Target, the uncharacterized protein MJ0105 from Methanocaldococcus jannaschii: MDTTRPLSWDFQSQLMSNLKILYCLNMLKLSNWYFGGIMKVYGLFGINENAINDFIENHIKTFTIINALNLETVKNLKEGDLVFITSTLREDLRNGTEGILGRVINVSLVPQMINGFEEKEIIAGRVQLEMLGFAKCVKYESIHVEITFRMY

Starting binder, a nanobody (VHH) of 118 residues: EVQLVESGGGVVQPGGSLRLSCAASGFEIWDNRMAWYRQAAGIERELIASILLATIKYYVDSVKGRFTISRDNSENTMYLQMNSLRAEDTGLYYCARLRLRGGAVDYWGQGTLVTVSS

Modelled complex:
């Protein structure tokens, strides 16, 4: 079944009501396009639910990323980038999947040693995000997600 | 105007089940922390369950495994499924909207009475 989702767009008069959103996106240094309240951002998926709740409570958090799919995203992230973050696994994403829109404050890839048992080193991503609000997935492709985000 | 309207309360025998509903208007529940509180006679109102987004849920120990909080965003309604009810579950059940931080209640419903007796 073809699940292609049409892009949301509005008449020009509603574009004017969205100028507040566009101004906010410029302040966040977005490189993504904007149309009808839909944004294309990076995604981090399958994030631990307790970590998500901690992020919501504190509005800022450094996430440690070791999952291969999420690490591919981290390799592309820069300070100022927008990220949709969710506890939903990527394979379970669908239109309406709920998550959080965050902005990258700091990002790095660091080696981590597994001490005391084996001489094994893994690469971890460390991504510090600040919370901008709640968001819903529209569709996804590769490491990107199209989302809707409501400004207040 | 924000409104929370509870329903589904009633009289049930021990071991029975009830499902409470909280219909919300004036806001959307999906991006708010919603909760159920319970007040038994002579006791302060206590938080028994909360939900934020589809997956972030809390239950007080006395109801874990027996009660399930859920919601339906298309109906803008939160639910509390109560199974294996006990006499001590008797009380007035309130729907509430909480602030995202600190747990303070913004809005209360009027409450729906649950009585568990033989």
């Amino acid at each position: 079944m073809d699940t292609t989702r049409p892009l949301s767009w509005d008449f020009q008069s509603q574009l004017m009501s969205n100028l507040k959103i566009l101004y906010c996106l410029n302040m966040l240094k977005l490189s993504n396009w904007y149309f009808g309240g839909i944004m294309k951002v990076y995604g981090l998926f399958g994030i631990n639910e307790n970590a998500i709740n901690d992020f919501i409570e504190n509005h800022i958090k450094t996430f440690t990323i070791i999952n291969a799919l999420n690490l591919e995203t981290v390799k592309n992230l820069k300070e100022g980038d927008l990220v949709f973050i969710t506890s939903t696994l990527r394979e379970d994403l669908r239109n309406g999947t709920e998550g959080i829109l965050g902005r990258v404050i700091n990002v790095s890839l660091v080696p981590q040693m597994i001490n005391g048992f084996e001489e094994k080193e893994i690469i971890a991503g460390r991504v510090q995000l600040e919370m901008l609000g709640f968001a819903k997935c529209v569709k996804y492709e590769s490491i990107h997600v199209e989302i809707t985000f409501r400004m207040y | 105007e924000v409104q929370l309207v509870e329903s589904g309360g009633g009289v049930v025998q021990p071991g029975g089940s009830l499902r409470l509903s909280c219909a919300a208007s004036g806001f959307e529940i999906w991006d708010n922390r919603m909760a159920w509180y319970r007040q038994a006679a002579g006791i302060e109102r206590e938080l028994i369950a909360s939900i934020l987004l589809a997956t972030i849920k809390y239950y007080v120990d006395s109801v874990k495994g027996r009660f399930t909080i859920s919601r339906d965003n298309s109906e803008n309604t939160m639910y509390l499924q109560m199974n294996s009810l006990r006499a001590e579950d008797t009380g007035l059940y309130y729907c509430a909207r909480l602030r995202l931080r600190g747990g303070a209640v913004d809005y209360w419903g009027q409450g729906t009475l649950v009585t568990v007796s033989s």

Residues are numbered sequentially along each chain, not by an antibody scheme. Every structure and outcome here is computed, and none comes from an experiment.

The site spans a helical stretch of the target, bearing Glu49, Ile52, Asn53, Ile56 and Glu57, and strands bearing Glu98, Phe134 and Arg150. At the start, binder Trp30, Asp31, Leu52, Leu53 and Leu100 gather around target Phe134. Binder Arg33 reaches the helix, binder Glu28 and Asp31 pair with target Arg150, and the binder's framework residues Arg71 and Asn73 meet target Glu98. Each round alters the incumbent, the best design so far.

Round 1 makes two CDR1 changes, Asp31Ile and Arg33His. Binding-wise, the variant is predicted to be severely impaired. Binder Asp31 had a salt bridge to target Arg150, while binder Arg33 had one to target Glu57 and a hydrogen bond to target Asn53. The variant cannot be placed reliably on the target. Lost charge pairing is a plausible cause, but the two changes cannot be separated here.

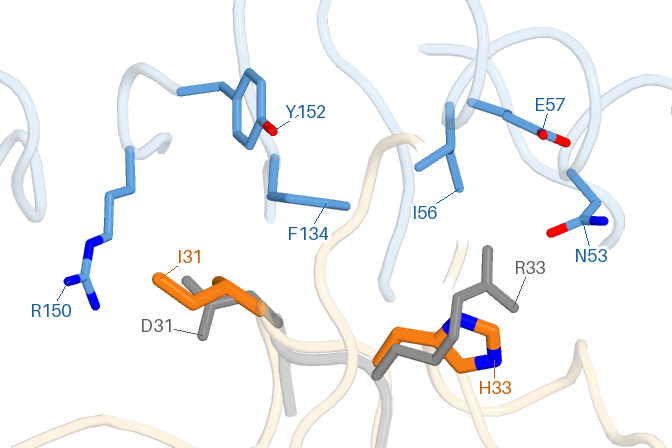
Asp31Ile and Arg33His near target Asn53, Glu57, Phe134 and Arg150, with old side chains gray, new ones orange and target residues blue. These views use one predicted model apiece and draw its polar contacts as dashes; the text goes by what most predictions agree on, which may be fewer bonds.

Round 2 tries Asp31Glu with Arg99Leu in CDR3. In their presence, predicted binding appears enhanced, and both enter the incumbent. The longer Glu31 keeps the contact with target Phe134 and the salt bridge to target Arg150. Binder Arg99 had no stable partner, and Leu99 only grazes target Asp10, so the contacts do not explain the gain.

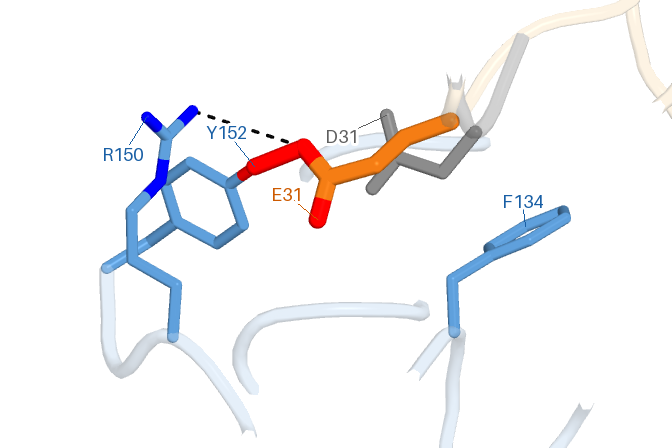
Asp31Glu near target Phe134, Arg150 and Tyr152, with the old binder laid onto the new pose.

Under round 3's Leu52Val, in CDR2, the interface is expected to become stronger, and the change is kept. Valine lies against target Ile56 and Phe134, as leucine did. Binder Leu53 now also reaches target Glu98 and Gly99, and binder Leu100 reaches target His59. The shorter hydrophobic side chain may let its neighbors settle closer.

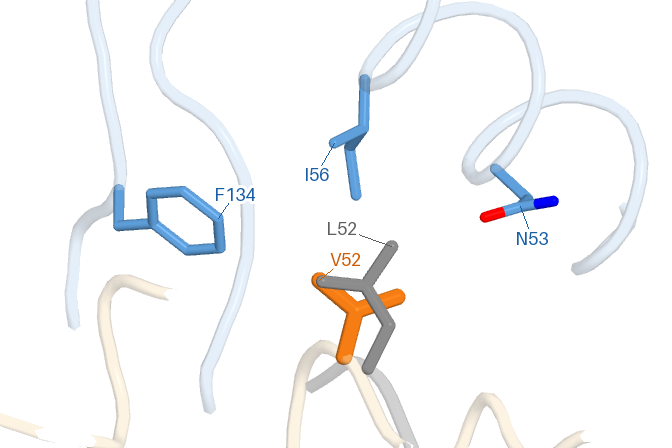
Leu52Val beside target Asn53, Ile56 and Phe134.

Round 4 combines Asn32Gln in CDR1 with the reversal Leu99Arg. Computed binding with this pair worsens, and the incumbent stands. Binder residue 32 still just brushes target Phe134, and Arg99 finds no lasting contact. Binder Leu100 loses target His59 while binder Glu31 gains target Tyr152. The result fits a preference for Leu99, though neither this round nor round 2 isolates it.

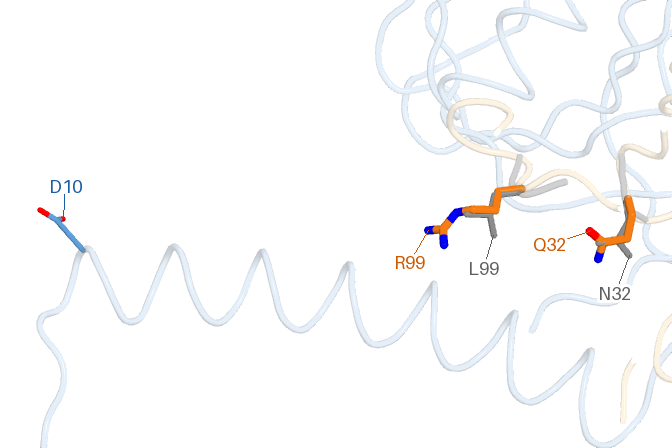
Asn32Gln and Leu99Arg, shown with target Asp10.

Round 5 brings Arg101Gly in CDR3. In this model, it appears to leave the binder no better or worse at binding, and it is not kept. Arginine rested against target His59, whereas glycine only skims target Asp10 and Glu57. The side chain seems to contribute little.

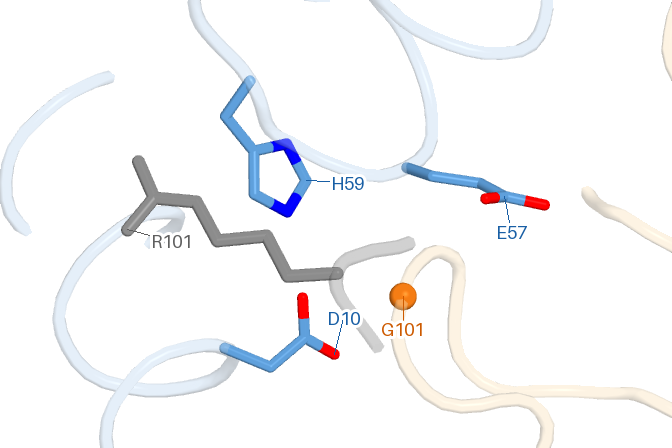
Arg101Gly near target Asp10, Glu57 and His59.

In a word, the prediction for round 6's Glu31Gln is neutral, so Glu31 stays. In the incumbent, this glutamate touches target Phe134 but no longer pairs with target Arg150. Glutamine keeps the former contact and hydrogen-bonds to the arginine's backbone. Binder Glu28 gains a salt bridge to the same arginine, while binder Thr55 loses its hydrogen bond to target Ser87, perhaps an even trade.

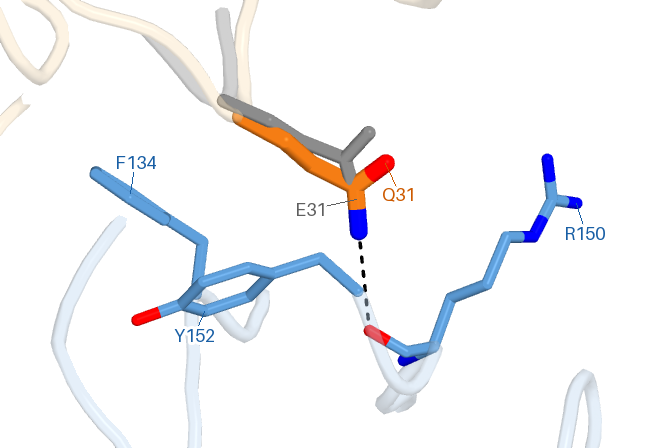
Glu31Gln beside target Phe134, Arg150 and Tyr152.

Round 7 pairs Tyr58Lys in CDR2 with Leu100Asn in CDR3. In terms of modelled binding, the variant is impaired, and it is dropped. Lys58 adds a hydrogen bond to target Asn50, where tyrosine had no regular contact. Leu100 covered target Ile56, His59 and Phe134, but asparagine retains only the first, and binder Glu31 shifts from target Phe134 to Tyr152. A polar amide probably suits this largely hydrophobic patch poorly, though it is not tested alone.

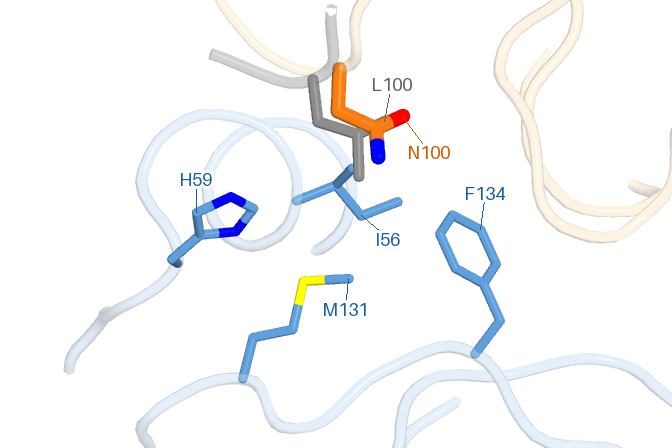
Leu100Asn among target Ile56, His59, Met131 and Phe134.

With round 8's Ala54Ser present in CDR2, predicted binding appears unaffected, and alanine stays. Both residues hydrogen-bond to target Glu98 through their own backbone, which needs no particular side chain. The added hydroxyl finds no partner on the target.

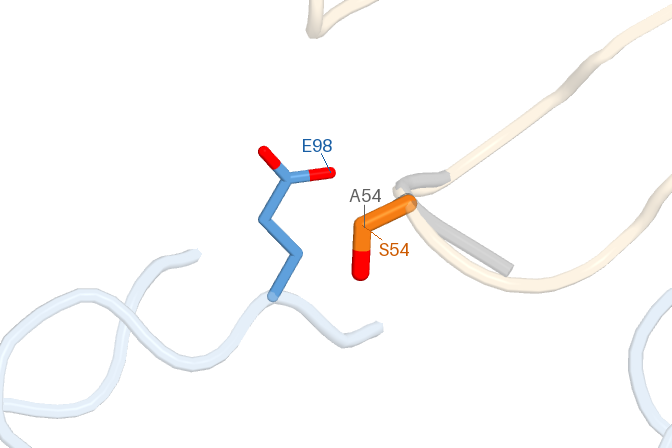
Ala54Ser next to target Glu98.

Under Arg33Gly, in round 9, the interface is predicted to become far weaker, and the incumbent stands. Binder Arg33 hydrogen-bonded to target Asn53, and without it no dependable bound arrangement emerges. This single change shows how much the model relies on the position. Glycine cannot reach the helix and may also loosen CDR1.

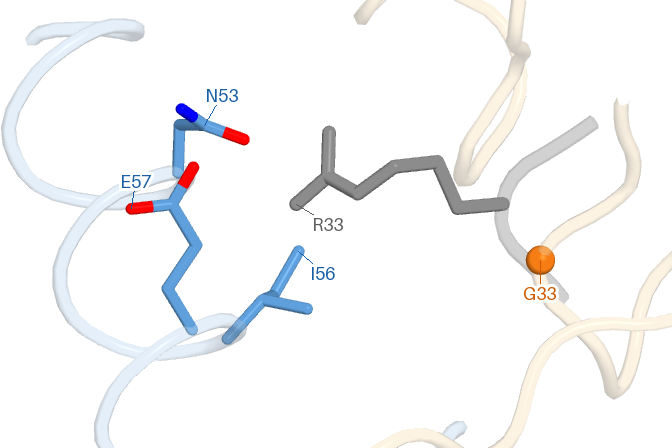
Arg33Gly facing target Asn53, Ile56 and Glu57.

Round 10 tries Leu100Asn with Asp106Glu, both in CDR3. Modelled binding with them probably worsens, and neither is kept. Asn100 this time touches target Ile56 and Phe134 but again lacks target His59, and binder Glu31 again leaves target Phe134. Glu106 only grazes target Thr3. The resemblance to round 7 tentatively supports leucine at binder position 100.

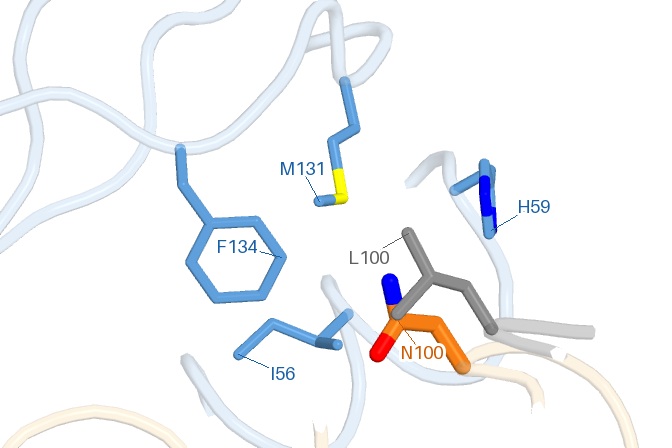
Leu100Asn with target Ile56, His59, Met131 and Phe134.

Round 11 joins Glu31Ile to Leu53Tyr in CDR2. In this model, they leave the binder about as good at binding as before, and the incumbent remains. Ile31 lies against target Phe134 and Arg150. Tyr53 gives up leucine's contacts with target Ile56, Ile100 and Phe134, but meets target Ile52 and hydrogen-bonds to target Thr86, Ser87 and Glu98. New polar contacts may offset lost packing, or the two changes may offset each other.

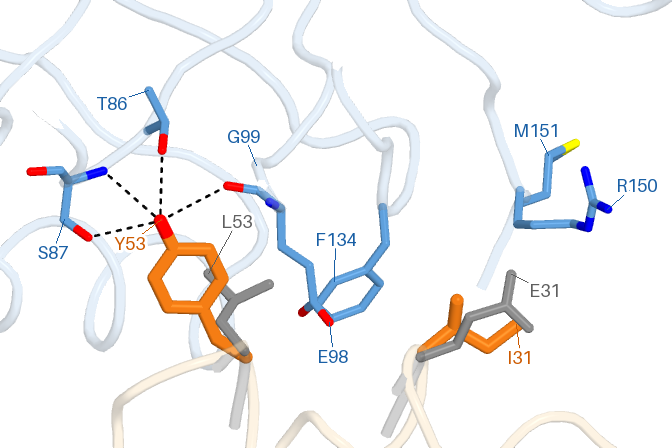
Leu53Tyr and Glu31Ile near target Thr86, Ser87, Glu98, Phe134 and Arg150.

Round 12 makes Asn32Phe and Arg33His. Put briefly, the prediction is far worse, and both are discarded. Binder Asn32 scarcely met target Phe134, while binder Arg33 bonded to target Asn53. The variant has no trustworthy placement. Phenylalanine may share the blame, but the result matches the other replacements of Arg33, and histidine is shorter than arginine and mostly uncharged.

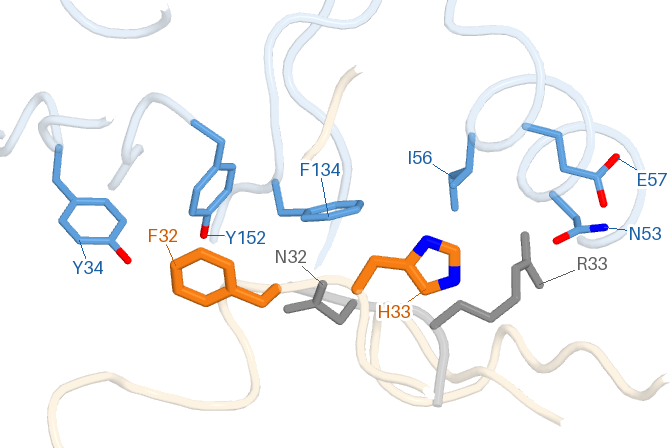
Arg33His and Asn32Phe near target Asn53, Glu57, Phe134 and Tyr152.

Binding-wise, round 13's Arg101Ile variant is predicted to be essentially unchanged, and arginine stays. Isoleucine rests on target His59 just as arginine did. Together with the glycine result, this suggests that binder position 101 does not need a positive charge.

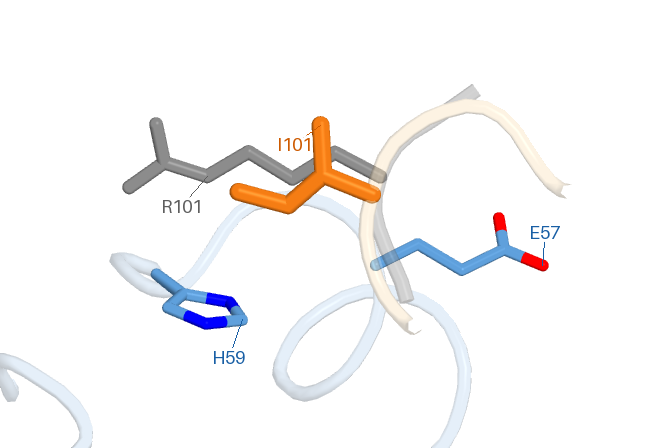
Arg101Ile beside target Glu57 and His59.

Round 14 combines Ala54Glu with Tyr58Lys. In their presence, computed binding appears slightly enhanced, and both join the incumbent. Glu54 keeps the backbone hydrogen bond to target Glu98 and adds a salt bridge to target Arg94, while Lys58 again bonds to target Asn50. Glu54 also brings its negative charge close to target Glu98, which may limit the benefit. Neither change can be credited alone.

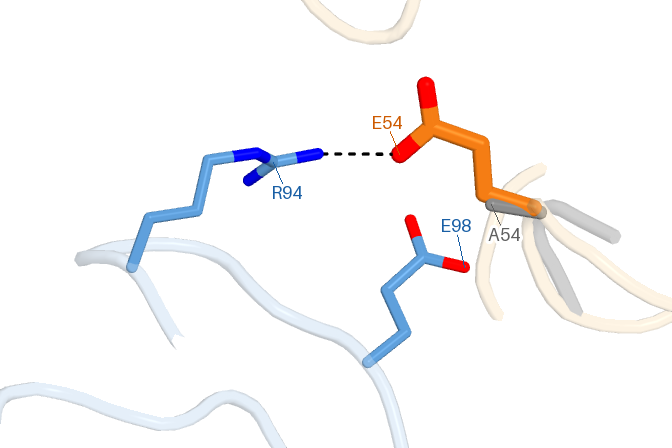
Ala54Glu with target Arg94 and Glu98.

Under round 15's Glu31Thr, the interface is expected to strengthen, and threonine is carried forward. Glutamate in the incumbent touched target Phe134 and Tyr152, whereas threonine lies against target Phe134 and Arg150. That arginine also gains a salt bridge from binder Glu28 and packing from binder Trp30. A compact residue may help CDR1 fit around it. Similar contacts arose without a gain in round 11, however, so they are at most a partial explanation.

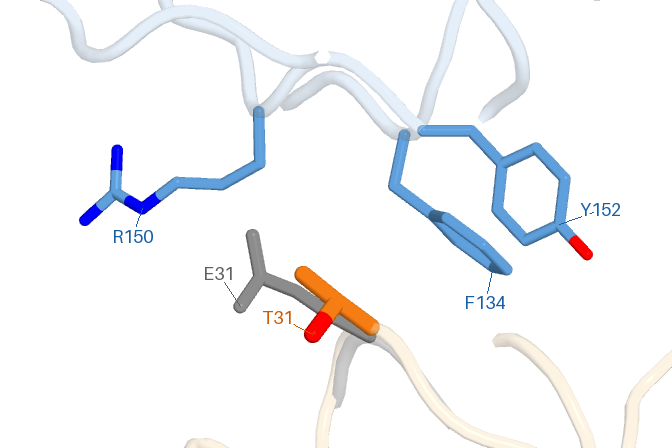
Glu31Thr beside target Phe134, Arg150 and Tyr152.

Round 16 makes Ile56Tyr in the binder's CDR2. Predicted binding with it worsens sharply, and isoleucine stays. The isoleucine sat against target Glu49, Ile52 and Asn53. Tyrosine lies further along the helix, on target Asn53, Ile56 and Glu57, and hydrogen-bonds to the last. Binder Arg33 loses its bond to target Asn53, and binder Trp30 and Thr31 lose target Glu98 and Phe134, respectively. The ring seems too bulky to fit without disturbing CDR1.

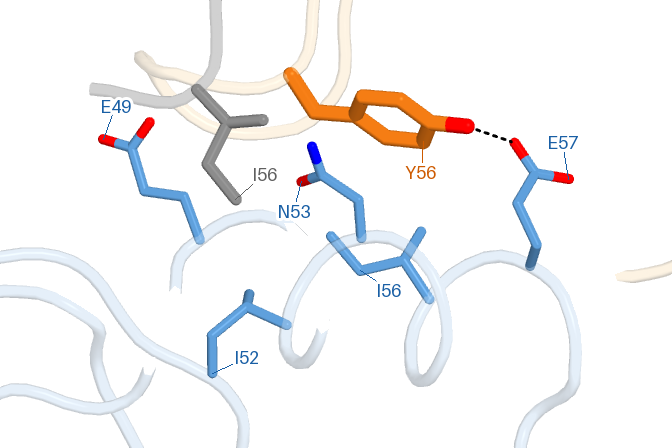
Binder Ile56Tyr against target Glu49, Ile52, Asn53, Ile56 and Glu57.

Round 17 introduces Glu28Trp in CDR1 and Glu54Tyr. In this model, they appear to leave the binder much worse at binding, and neither is kept. Trp28 reaches target Thr4, Arg5 and Arg150, and Tyr54 reaches target Glu49, Ile52, Thr86 and Ser87. The glutamates' salt bridges to target Arg150 and Arg94 vanish, as does the one from binder Arg33 to target Glu57. The new aromatic contacts apparently cannot replace those charge pairs, though each change's share is unknown.

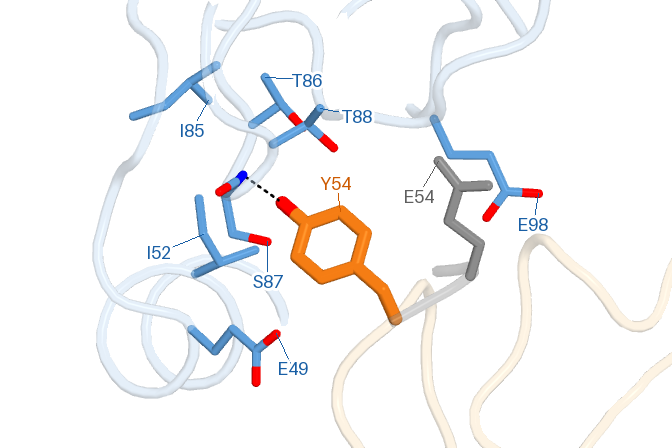
Glu54Tyr near target Glu49, Ile52, Thr86, Ser87 and Glu98.

Round 18 tries Trp30Tyr in CDR1. In a word, the predicted result is worse, and tryptophan stays. Tyrosine keeps the contacts with target Glu98, Lys136 and Arg150 but misses target Phe134 and Ala135. Binder Lys58 also loses target Asn50, and binder Leu100 loses target His59. The larger indole probably spans these strands better than a single ring.

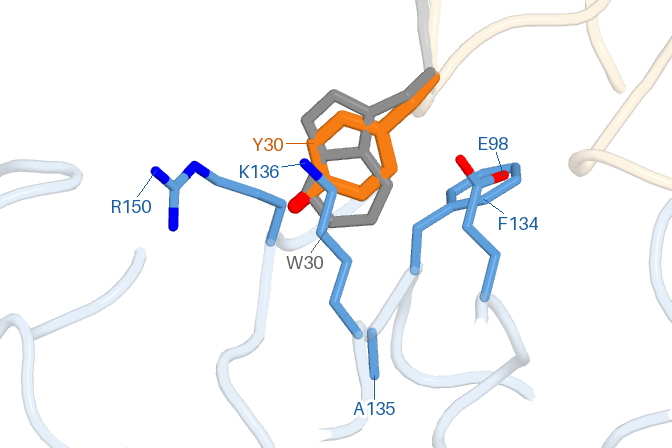
Trp30Tyr over target Glu98, Phe134, Ala135, Lys136 and Arg150.

The best design overall is the incumbent from round 15, which differs from the start by Asp31Thr, Leu52Val, Ala54Glu, Tyr58Lys and Arg99Leu. It is predicted to bind far better than the starting nanobody, and its interface is modelled with confidence.

Final binder: EVQLVESGGGVVQPGGSLRLSCAASGFEIWTNRMAWYRQAAGIERELIASIVLETIKKYVDSVKGRFTISRDNSENTMYLQMNSLRAEDTGLYYCARLLLRGGAVDYWGQGTLVTVSS

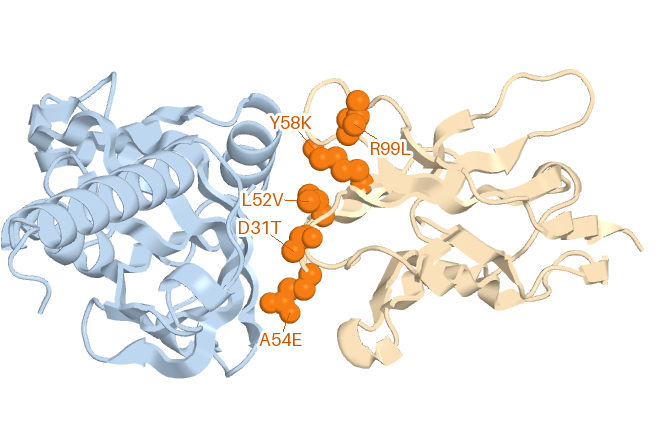
The whole final complex, with the target pale blue, the binder pale orange and side chains that differ from the start as orange spheres.

The predictions favor a closely fitted hydrophobic cluster around target Phe134 and Ile56. On the binder, that means a broad tryptophan at 30, compact threonine at 31 and valine at 52, and probably leucine at 100. Binder Leu53 completes the cluster, although tyrosine is tolerated there alongside Ile31. Facing the target helix, the model favors the long, positive binder Arg33 and the aliphatic binder Ile56.

Around this core, the favored design has complementary polar partners: binder Glu28 for target Arg150, binder Glu54 for target Arg94, binder Lys58 for target Asn50, and binder Arg71 and Asn73 for target Glu98. None of these binder residues is tested alone, and binder position 101 is permissive. The predictions argue against replacing the binder's Arg33, shrinking its Trp30, putting a bulky ring at its position 56, trading its Glu28 and Glu54 together for aromatics and, less certainly, making its Leu100 polar.